Substitutions in an antibody Fv against a bacterial PepSY domain-containing protein

Target, PepSY domain-containing protein: MKQLVIGLALLGVASSAYAKKDCTNEPKEKWMQEAEFKKKVEAEGYKITKFKQPGTCYEIYGTNKDGKKVEIYFNPVDGSIVKEK

Starting Fv, numbered sequentially along each chain: VH: QVQLVQSGAEVKKPGSSVKVSCKASGYTFSDGKIEWVRQAPGQGLEWMGIISPSSDSTDYNQRFKGRVTITADESTSTAYMELSSLRSEDTAVYYCAREDYNYGYVIGLWGQGTLVTVSS VL: DIVMTQTPLSLSVTPGQPASISCRSSQSLTDGFGKKRLHWYLQKPGQSPQLLIYEVSNRASGVPDRFSGSGSGTDFTLKISRVEAEDVGVYYCMQDLGIHDTFGQGTKLEIK

Predicted starting complex, target first:
């Protein structure tokens, strides 16, 4: 992206207060296909109840291999965890 | 007993702000996101936004263009929705609702609603 | 945003007769994990909405078995096999596949 869409950050206008999740700067063409991502997270022991794509992230709701409820944001390019709850 | 209890009805003038509270009880506050939905008189349901209480992560319906702010206070198990620069068309019942793990994390539990009337 | 279109917008039914409500989405509601993110709510007069059916066909707890849901892709249906007086209200379909949840316009069900 070219610079100079200048938003002064002083009040964090909208973009901070309404921030979408940012997990990657890569375009969607570089993201794992959803089927590939599904296989990866299920192989790691997650059981998926709900799946969303906020901002540039893959987000899952479900349980981990220990049966604990989780909400996790992944980098869709490489499947790494960006944020875990 | 699981419930969401909202603050009482408000009458506001155009140009002012309103802050509606939504207190959760009977469950762990961080177990699901809180969503806000409004309903103008005689109209349907309009989604406003969502917050994850444990992370303060939010998303908003862009048609409100920064007039809505959603926050949460884990220590009191309370979510808040503030709508600024009120107009007469913001007269509506405002609902908070909670995602329910037992129903696939769909909205399953609703507050009783808060009527906000905007008039001169 | 995903647009949800309900038909009919109003329905007048004799008690004991069936009712059927259609919901169409502007895109498929199947997520990358095969979950169909289409849900049904009932708002009775003077009350908050309540969940009836989640993920197309699953009844929420306490919902009578005369309510059933079906559909796939972009076309979904709620059926009430025998309408009772307590079923009056406005029925909404809703999707939570997209970032923004969106609702259909609502179908008002009345008793004749």
């Amino acid at each position: 992206m070219k610079q100079l869409v200048i938003g002064l950050a002083l009040l964090g206008v909208a973009s901070s207060a309404y921030a979408k999740k940012d997990c990657t700067n890569e375009p969607k063409e570089k993201w794992m296909q959803e089927a590939e991502f599904k296989k990866k997270v299920e192989a790691e022991g997650y059981k998926i109840t709900k799946f969303k794509q906020p901002g540039t992230c893959y987000e899952i709701y479900g349980t981990n291999k220990d049966g604990k409820k989780v909400e996790i944001y992944f980098n869709p390019v490489d499947g790494s965890i960006v944020k875990e709850k | 007993q699981v419930q969401l209890v909202q603050s009482g009805a408000e009458v506001k003038k155009p140009g002012s702000s309103v802050k509606v509270s939504c207190k959760a009880s009977g469950y762990t506050f961080s177990d699901g996101k809180i969503e806000w939905v409004r309903q103008a008189p005689g109209q349907g349901l309009e989604w406003m936004g969502i917050i994850s209480p444990s992370s303060d992560s939010t998303d908003y319906n862009q048609r409100f263009k920064g007039r809505v702010t959603i926050t949460a206070d884990e220590s009191t198990s309370t979510a808040y929705m503030e709508l600024s620069s009120l107009r007469s068309e913001d007269t509506a019942v405002y609902y908070c609702a909670r995602e329910d793990y037992n129903y696939g994390y769909v909205i399953g539990l609703w507050g009783q609603g808060t009527l906000v009337t905007v008039s001169s | 945003d995903i647009v949800m279109t309900q038909t009919p917008l109003s329905l007048s039914v004799t008690p004991g007769q069936p009712a059927s409500i259609s919901c169409r989405s502007s895109q498929s509601l199947t997520d990358g994990f095969g979950k169909k993110r289409l849900h049904w709510y009932l708002q009775k007069p003077g009350q908050s909405p309540q969940l009836l059916i989640y993920e197309v066909s699953n009844r929420a707890s306490g919902v009578p078995d005369r309510f059933s849901g079906s559909g796939s892709g972009t076309d979904f249906t709620l059926k009430i096999s025998r309408v009772e007086a307590e079923d009056v209200g406005v029925y909404y379909c809703m999707q939570d596949l997209g970032i923004h949840d969106t609702f259909g316009q609502g179908t008002k069900l009345e008793i004749k």

All structures and outcomes here are computed predictions, not measurements.

Round 1. Problem: Heavy-chain Ser55, in CDR-H2, only grazes target Lys83 and Lys85. What does Ser55→Asp do? Solution: It is expected to enhance affinity over the starting design, and it is kept. Asp55 forms salt bridges with target Lys21 and Lys83, so the gain probably comes from placing a negative charge among lysines.

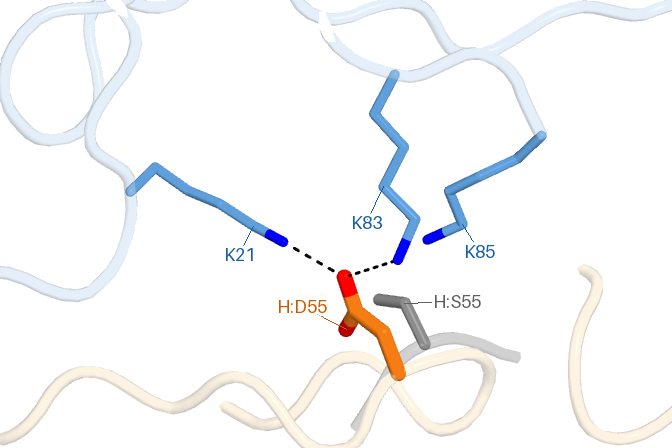
Heavy-chain Ser55→Asp, with the old side chain in gray, the new one in orange, and target Lys21, Lys83 and Lys85 in blue. Dashes in these pictures mark polar contacts in a single prediction; the description keeps to bonds found in a majority of the models.

Round 2. Problem: Heavy-chain Ser54 hydrogen-bonds to target Lys85, and heavy-chain Tyr105 rests against target Thr49, Lys50 and Tyr61. Heavy-chain Thr58 and light-chain Leu97 skim target Lys20 and Lys52, respectively. What follows from heavy-chain Ser54→Phe + Thr58→Val + Tyr105→Phe + light-chain Leu97→Trp? Solution: The modelled interface deteriorates sharply, and the set is dropped. The antibody cannot be placed reliably, so there are no new contacts to interpret. Losing the serine's hydrogen bond may contribute, but no substitution can be singled out.

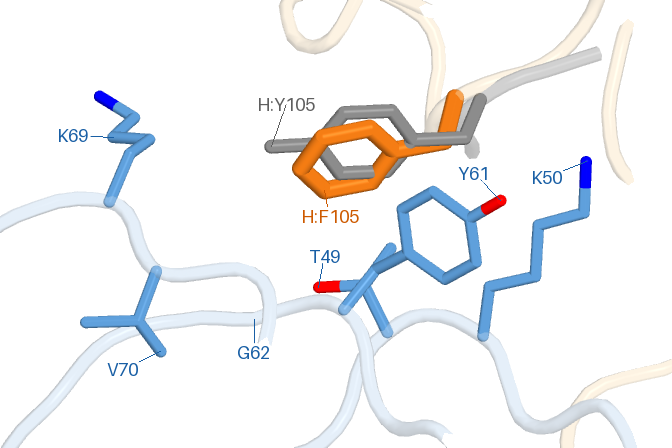
Heavy-chain Tyr105→Phe beside target Thr49, Lys50 and Tyr61.

Round 3. Problem: Heavy-chain Tyr101, in CDR-H3, lies against target Lys69. How does Tyr101→Trp fare? Solution: Predicted affinity is about level with the best design so far, and tyrosine stays. Tryptophan keeps the Lys69 contact and also reaches target Gly62 and Thr63, but covering that extra surface apparently adds little.

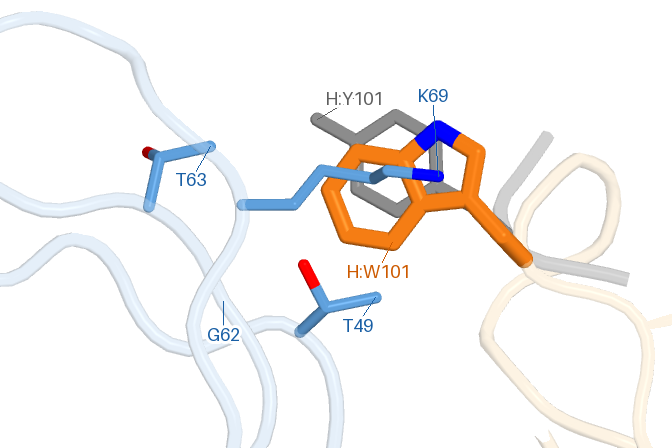
Heavy-chain Tyr101→Trp with target Gly62, Thr63 and Lys69.

Round 4. Problem: Light-chain Asp96, in CDR-L3, forms a salt bridge with target Lys50, while its backbone hydrogen-bonds to target Lys52. What is the effect of Asp96→Asn? Solution: It is expected to reduce affinity greatly and is discarded. No dependable binding pose emerges. Asparagine has nearly the shape of aspartate without the charge, which suggests that the charge matters beside these lysines.

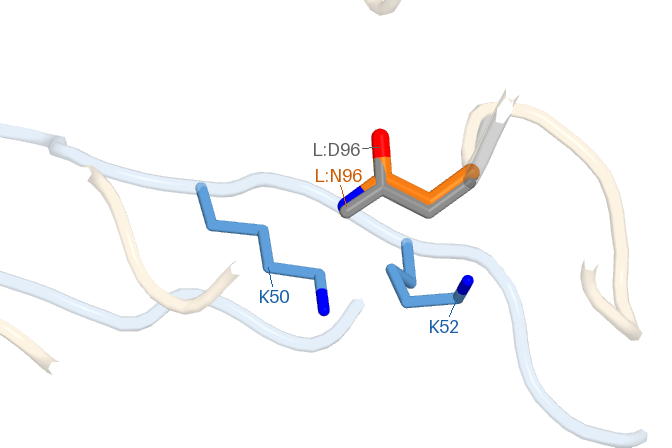
Light-chain Asp96→Asn, overlaid on the earlier pose, with target Lys50 and Lys52.

Round 5. Problem: Light-chain Asp96 thus still engages target Lys50 and Lys52. What happens with Asp96→Ser? Solution: The modelled interface deteriorates severely, so aspartate remains. The antibody's placement is again uncertain. Neither of these neutral, polar side chains can stand in for the acid, strengthening the inference that hydrogen-bonding ability alone is insufficient.

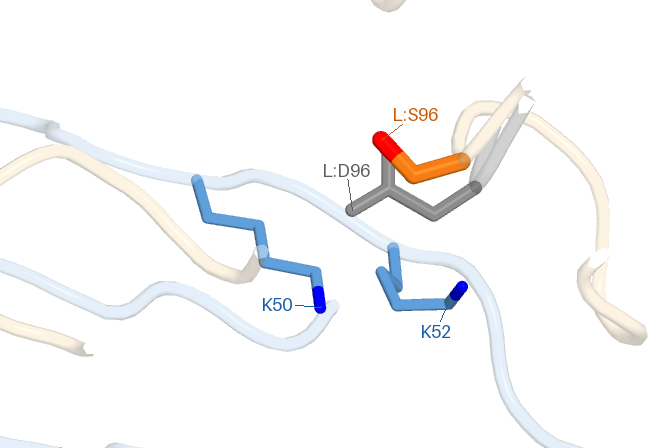
Light-chain Asp96→Ser, overlaid on the earlier pose, with target Lys50 and Lys52.

Round 6. Problem: In CDR-L1, light-chain Phe33 nestles among target Phe37, Lys38, Val41, Ile48 and Phe51, and light-chain Asp31 also touches Phe51. Heavy-chain Tyr101 meets target Lys69, and heavy-chain Tyr105 meets target Thr49, Lys50 and Tyr61. What comes of heavy-chain Tyr101→Arg + Tyr105→Thr + light-chain Asp31→Ala + Phe33→Pro? Solution: Predicted affinity falls steeply, and none is kept. With no trustworthy pose, the cause is unresolved. Removing the phenyl ring from a largely hydrophobic patch is one candidate, and putting arginine beside a lysine is another.

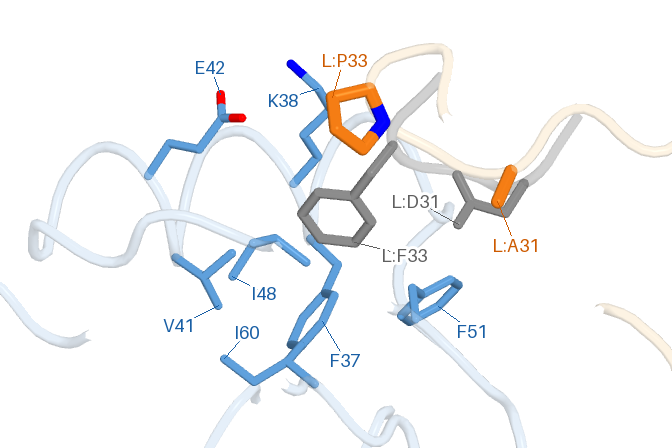
Light-chain Asp31→Ala + Phe33→Pro, overlaid on the earlier pose, with target Phe37, Val41, Ile48 and Phe51.

Round 7. Problem: Heavy-chain Tyr105, in CDR-H3, contacts target Thr49, Lys50 and Tyr61, and its backbone hydrogen-bonds to Lys50. What does Tyr105→Val do alone? Solution: The modelled interface holds about steady, and the substitution is not adopted. Valine preserves all those contacts, while heavy-chain Tyr101 gains one with target Tyr61. The aromatic ring seems dispensable, perhaps because the backbone bond and modest packing suffice.

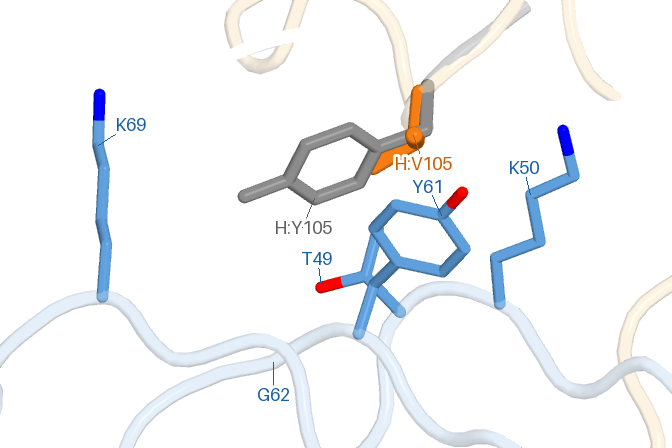
Heavy-chain Tyr105→Val with target Thr49, Lys50 and Tyr61.

Round 8. Problem: Heavy-chain Tyr101 leans on target Lys69. What results from removing its hydroxyl with Tyr101→Phe? Solution: Expected affinity is essentially unchanged, and tyrosine is retained. Phenylalanine makes the same contact. Since tyrosine, tryptophan and phenylalanine fare alike, any of these rings seems adequate against the lysine.

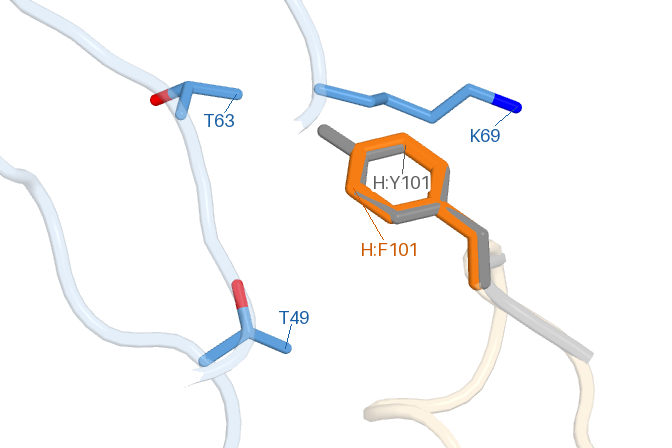
Heavy-chain Tyr101→Phe with target Thr49, Thr63 and Lys69.

Round 9. Problem: Heavy-chain Gly104, in CDR-H3, makes only glancing contact with target Thr49 and Lys50. How does Gly104→Asn compare? Solution: The modelled interface improves, making this the best design so far. Asn104 settles against target Thr49, but heavy-chain Tyr105 and light-chain Lys35 lose their packing there, and heavy-chain Asp55 loses its bridge to target Lys83. That exchange does not clearly explain the gain. Replacing flexible glycine may steady the loop.

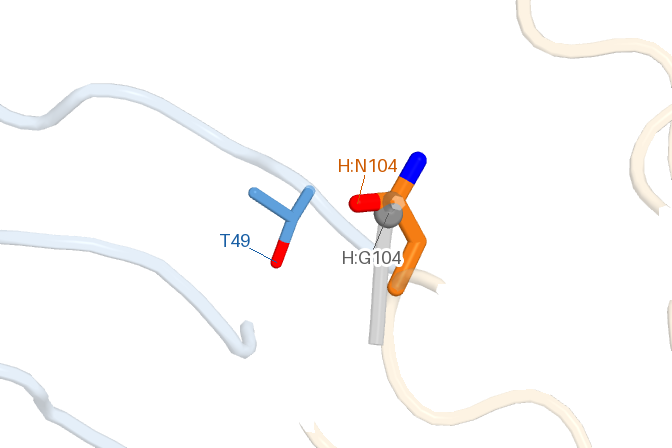
Heavy-chain Gly104→Asn next to target Thr49.

Round 10. Problem: Heavy-chain Tyr101 touches target Lys69. On the light chain, Phe33 occupies the hydrophobic patch, Lys35 brushes target Ile48 and Thr49, and Arg37 lies against target Lys50 despite their like charges. What does heavy-chain Tyr101→Lys + light-chain Phe33→Asp + Lys35→Asn + Arg37→Glu yield? Solution: The combination is expected to reduce affinity substantially and is rejected. No reliable complex is predicted. Glutamate might suit Lys50, but a carboxylate in the hydrophobic patch or a lysine facing Lys69 could outweigh any benefit.

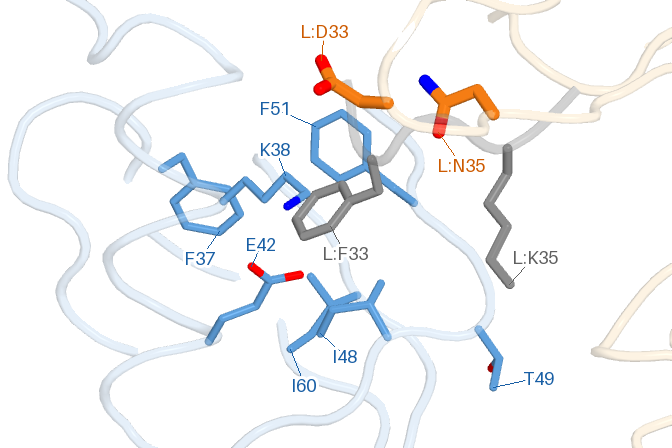
Light-chain Phe33→Asp + Lys35→Asn, overlaid on the earlier pose, with target Phe37, Ile48, Thr49 and Phe51.

Round 11. Problem: Heavy-chain Ser57, in CDR-H2, grazes target Ala19 and Lys21, and heavy-chain Asn104 rests on target Thr49. Light-chain Lys35 skims target Ile48 and Thr49, while light-chain Asp101, in CDR-L3, forms a salt bridge with target Lys52. What follows from heavy-chain Ser57→Asp + Asn104→Ala + light-chain Lys35→Gln + Asp101→His? Solution: Together they are expected to enhance affinity, and all are carried forward. Asp57 forms salt bridges with target Lys21 and Lys85 and a hydrogen bond with target Tyr73, and heavy-chain Asp55 regains its bridge to target Lys83. Gln35 hydrogen-bonds to the backbone of target Ile48 and presses against Thr49. Ala104 hardly reaches the target, and His101 holds Lys52 by a hydrogen bond instead. Another acid among the lysines plausibly helps, though individual contributions cannot be separated.

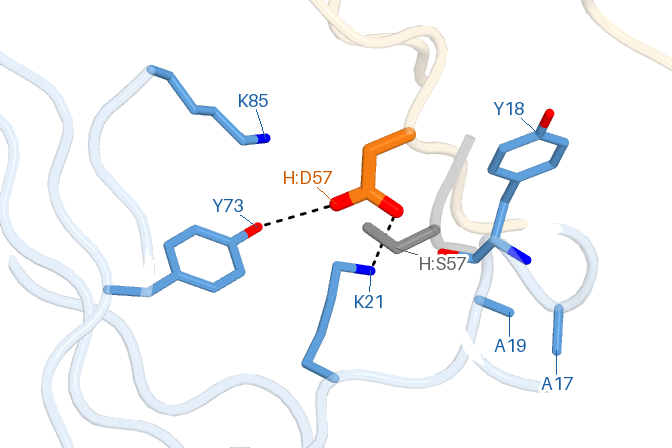
Heavy-chain Ser57→Asp with target Ala19, Lys21, Tyr73 and Lys85.

Round 12. Problem: Heavy-chain Asp59 forms a salt bridge with target Lys21. Light-chain Arg37 touches target Lys50 and hydrogen-bonds to the Thr49 backbone. Light-chain Leu97 brushes target Lys52, to which the backbone of light-chain Gly98 hydrogen-bonds. How does heavy-chain Asp59→Tyr + light-chain Arg37→His + Leu97→Tyr + Gly98→Glu fare? Solution: The modelled interface deteriorates greatly, and the variant is set aside. The antibody shifts, with Tyr59 lying along target Ala19 to Lys21 and His37 bonding to the target's Phe51 backbone. Tyr97 covers target Phe51 to Gln53 and hydrogen-bonds to Glu34. However, the Asp59 bridge and Gly98 bond disappear, and heavy-chain Glu99 switches from target Lys50 to Lys52. The added packing may not compensate for this disturbed polar network.

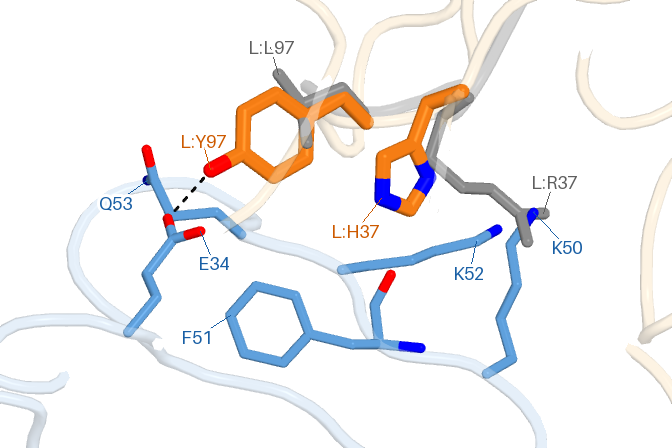
Light-chain Arg37→His + Leu97→Tyr, with the old binder overlaid on the new pose, near target Glu34, Lys50, Phe51, Lys52 and Gln53.

Round 13. Problem: Heavy-chain Ser54 now only grazes target Lys85, and heavy-chain Tyr101 meets target Lys69. Light-chain Phe33 sits in the hydrophobic patch, and light-chain Asp96 bonds through its backbone to target Lys52. What comes of heavy-chain Ser54→Val + Tyr101→Arg + light-chain Phe33→Trp + Asp96→Glu? Solution: A large reduction in affinity is expected, so the best design so far stands. Val54 contacts target Lys85, Arg101 and Trp33 keep their predecessors' partners, and Glu96 forms salt bridges with target Lys50 and Lys52. These contacts do not explain the loss. A rearranged CDR-L1 might contribute, since light-chain Asp31 leaves target Phe51 and nears the like-charged Glu34, while light-chain Gln35 changes partners.

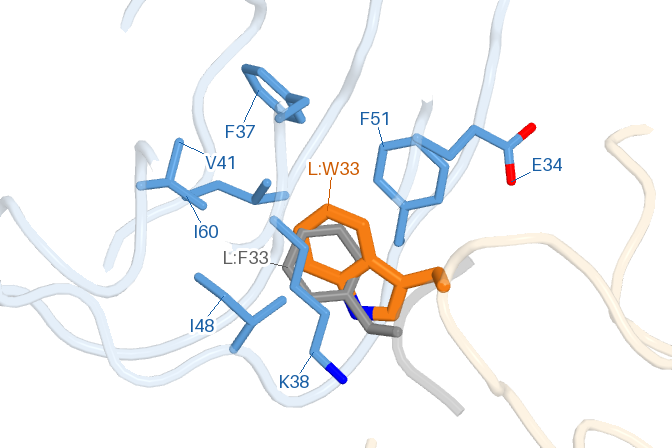
Light-chain Phe33→Trp among target Phe37, Lys38, Val41, Ile48 and Phe51.

Round 14. Problem: Light-chain Ile99, in CDR-L3, lies against target Lys52 and Pro54. What is the effect of Ile99→Asp? Solution: It is expected to reduce affinity, and isoleucine stays. Aspartate only skims target Gln53, Pro54 and Gly55, and heavy-chain Asp57 loses its packing against target Lys21. Despite the nearby positive charge, this position probably favors nonpolar contact with the proline ring and the lysine's hydrocarbon stem.

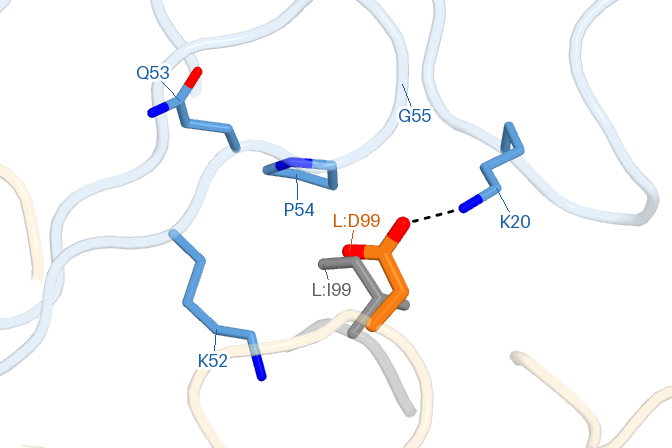
Light-chain Ile99→Asp with target Lys52, Gln53, Pro54 and Gly55.

Round 15. Problem: Heavy-chain Gly108, in CDR-H3, has no consistent contact with the target. What does Gly108→Ala do? Solution: Predicted affinity stays about the same, and glycine is kept. Alanine also makes no lasting contact, which likely explains the indifference, although heavy-chain Asp57 again loses its packing against target Lys21.

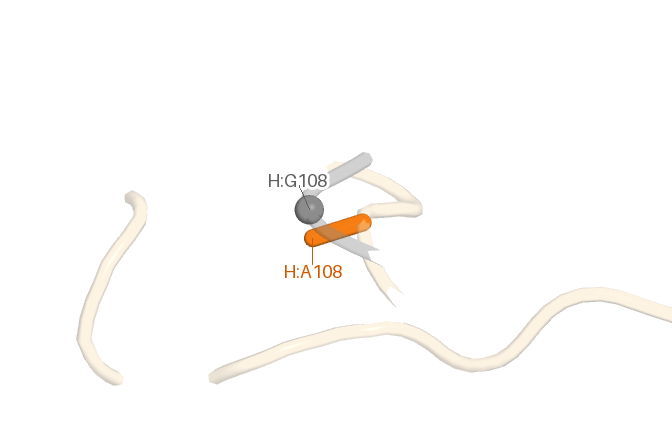
Heavy-chain Gly108→Ala, with no target residue near enough to draw.

Round 16. Problem: On the heavy chain, Thr58 brushes target Tyr18 and Lys21, Ala104 grazes target Thr49 and Lys50, and Tyr105 rests on target Thr49, Lys50 and Tyr61. The backbone of light-chain Gly98 bonds to target Lys52. What results from heavy-chain Thr58→Val + Ala104→Met + Tyr105→Ile + light-chain Gly98→Asn? Solution: The modelled interface deteriorates sharply, and the set is dropped. Val58 remains peripheral. Met104 settles on target Thr49, while Ile105 and light-chain Gln35 lose that contact, and Gln35 also loses its bond to target Ile48. Asn98 lacks the bond to Lys52. Those lost hydrogen bonds may outweigh a restored salt bridge between light-chain Asp96 and target Lys50.

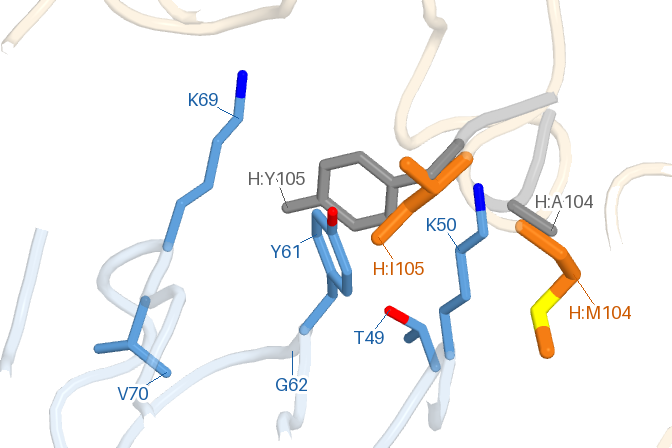
Heavy-chain Ala104→Met + Tyr105→Ile with target Thr49, Lys50 and Tyr61.

The best design overall comes from round 11 and differs from the start by heavy-chain Ser55→Asp + Ser57→Asp + Gly104→Ala + light-chain Lys35→Gln + Asp101→His. Its modelled interface is much improved over the starting one, though predicted with only moderate confidence.

Final Fv: VH: QVQLVQSGAEVKKPGSSVKVSCKASGYTFSDGKIEWVRQAPGQGLEWMGIISPSDDDTDYNQRFKGRVTITADESTSTAYMELSSLRSEDTAVYYCAREDYNYAYVIGLWGQGTLVTVSS VL: DIVMTQTPLSLSVTPGQPASISCRSSQSLTDGFGQKRLHWYLQKPGQSPQLLIYEVSNRASGVPDRFSGSGSGTDFTLKISRVEAEDVGVYYCMQDLGIHHTFGQGTKLEIK

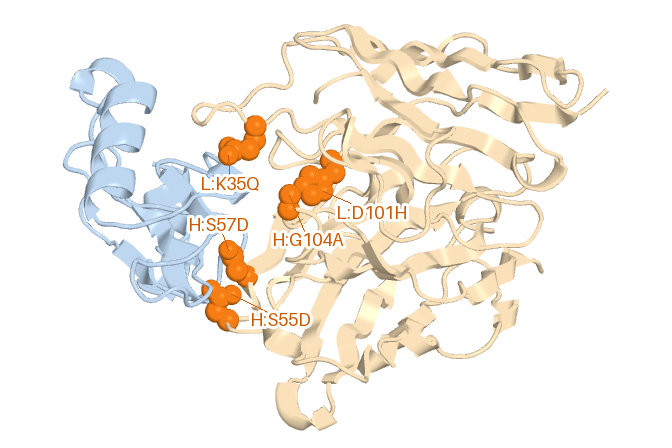
The whole final complex, with the target in pale blue, the binder in pale orange, and side chains that differ from the start as orange spheres.

The predictions favor well-placed acids against this lysine-rich surface. Heavy-chain Asp55, Asp57 and Asp59 face the target's Lys21, Lys83 and Lys85, while heavy-chain Glu99 and light-chain Asp96 sit by target Lys50 and Lys52. Single substitutions support the acids at heavy-chain 55 and light-chain 96, although the latter lacks its salt bridge in the final model. Heavy-chain Lys33, never varied, supplies the opposite charge for target Glu59 and Glu71.

The favored design also keeps nonpolar side chains at light-chain Phe33, in the hydrophobic patch, and light-chain Ile99, against target Pro54, with hydrogen bonds from light-chain Gln35, Arg37 and Gly98. Heavy-chain 101 accepts tyrosine, phenylalanine or tryptophan, heavy-chain 105 accepts tyrosine or valine, and heavy-chain 104 may prefer a small side chain to glycine.

The predictions argue against neutralizing light-chain Asp96 or putting an acid at light-chain 99. More tentatively, because these appear only in combinations, they disfavor replacing light-chain Phe33 or Gly98 and placing a positive charge at heavy-chain 101.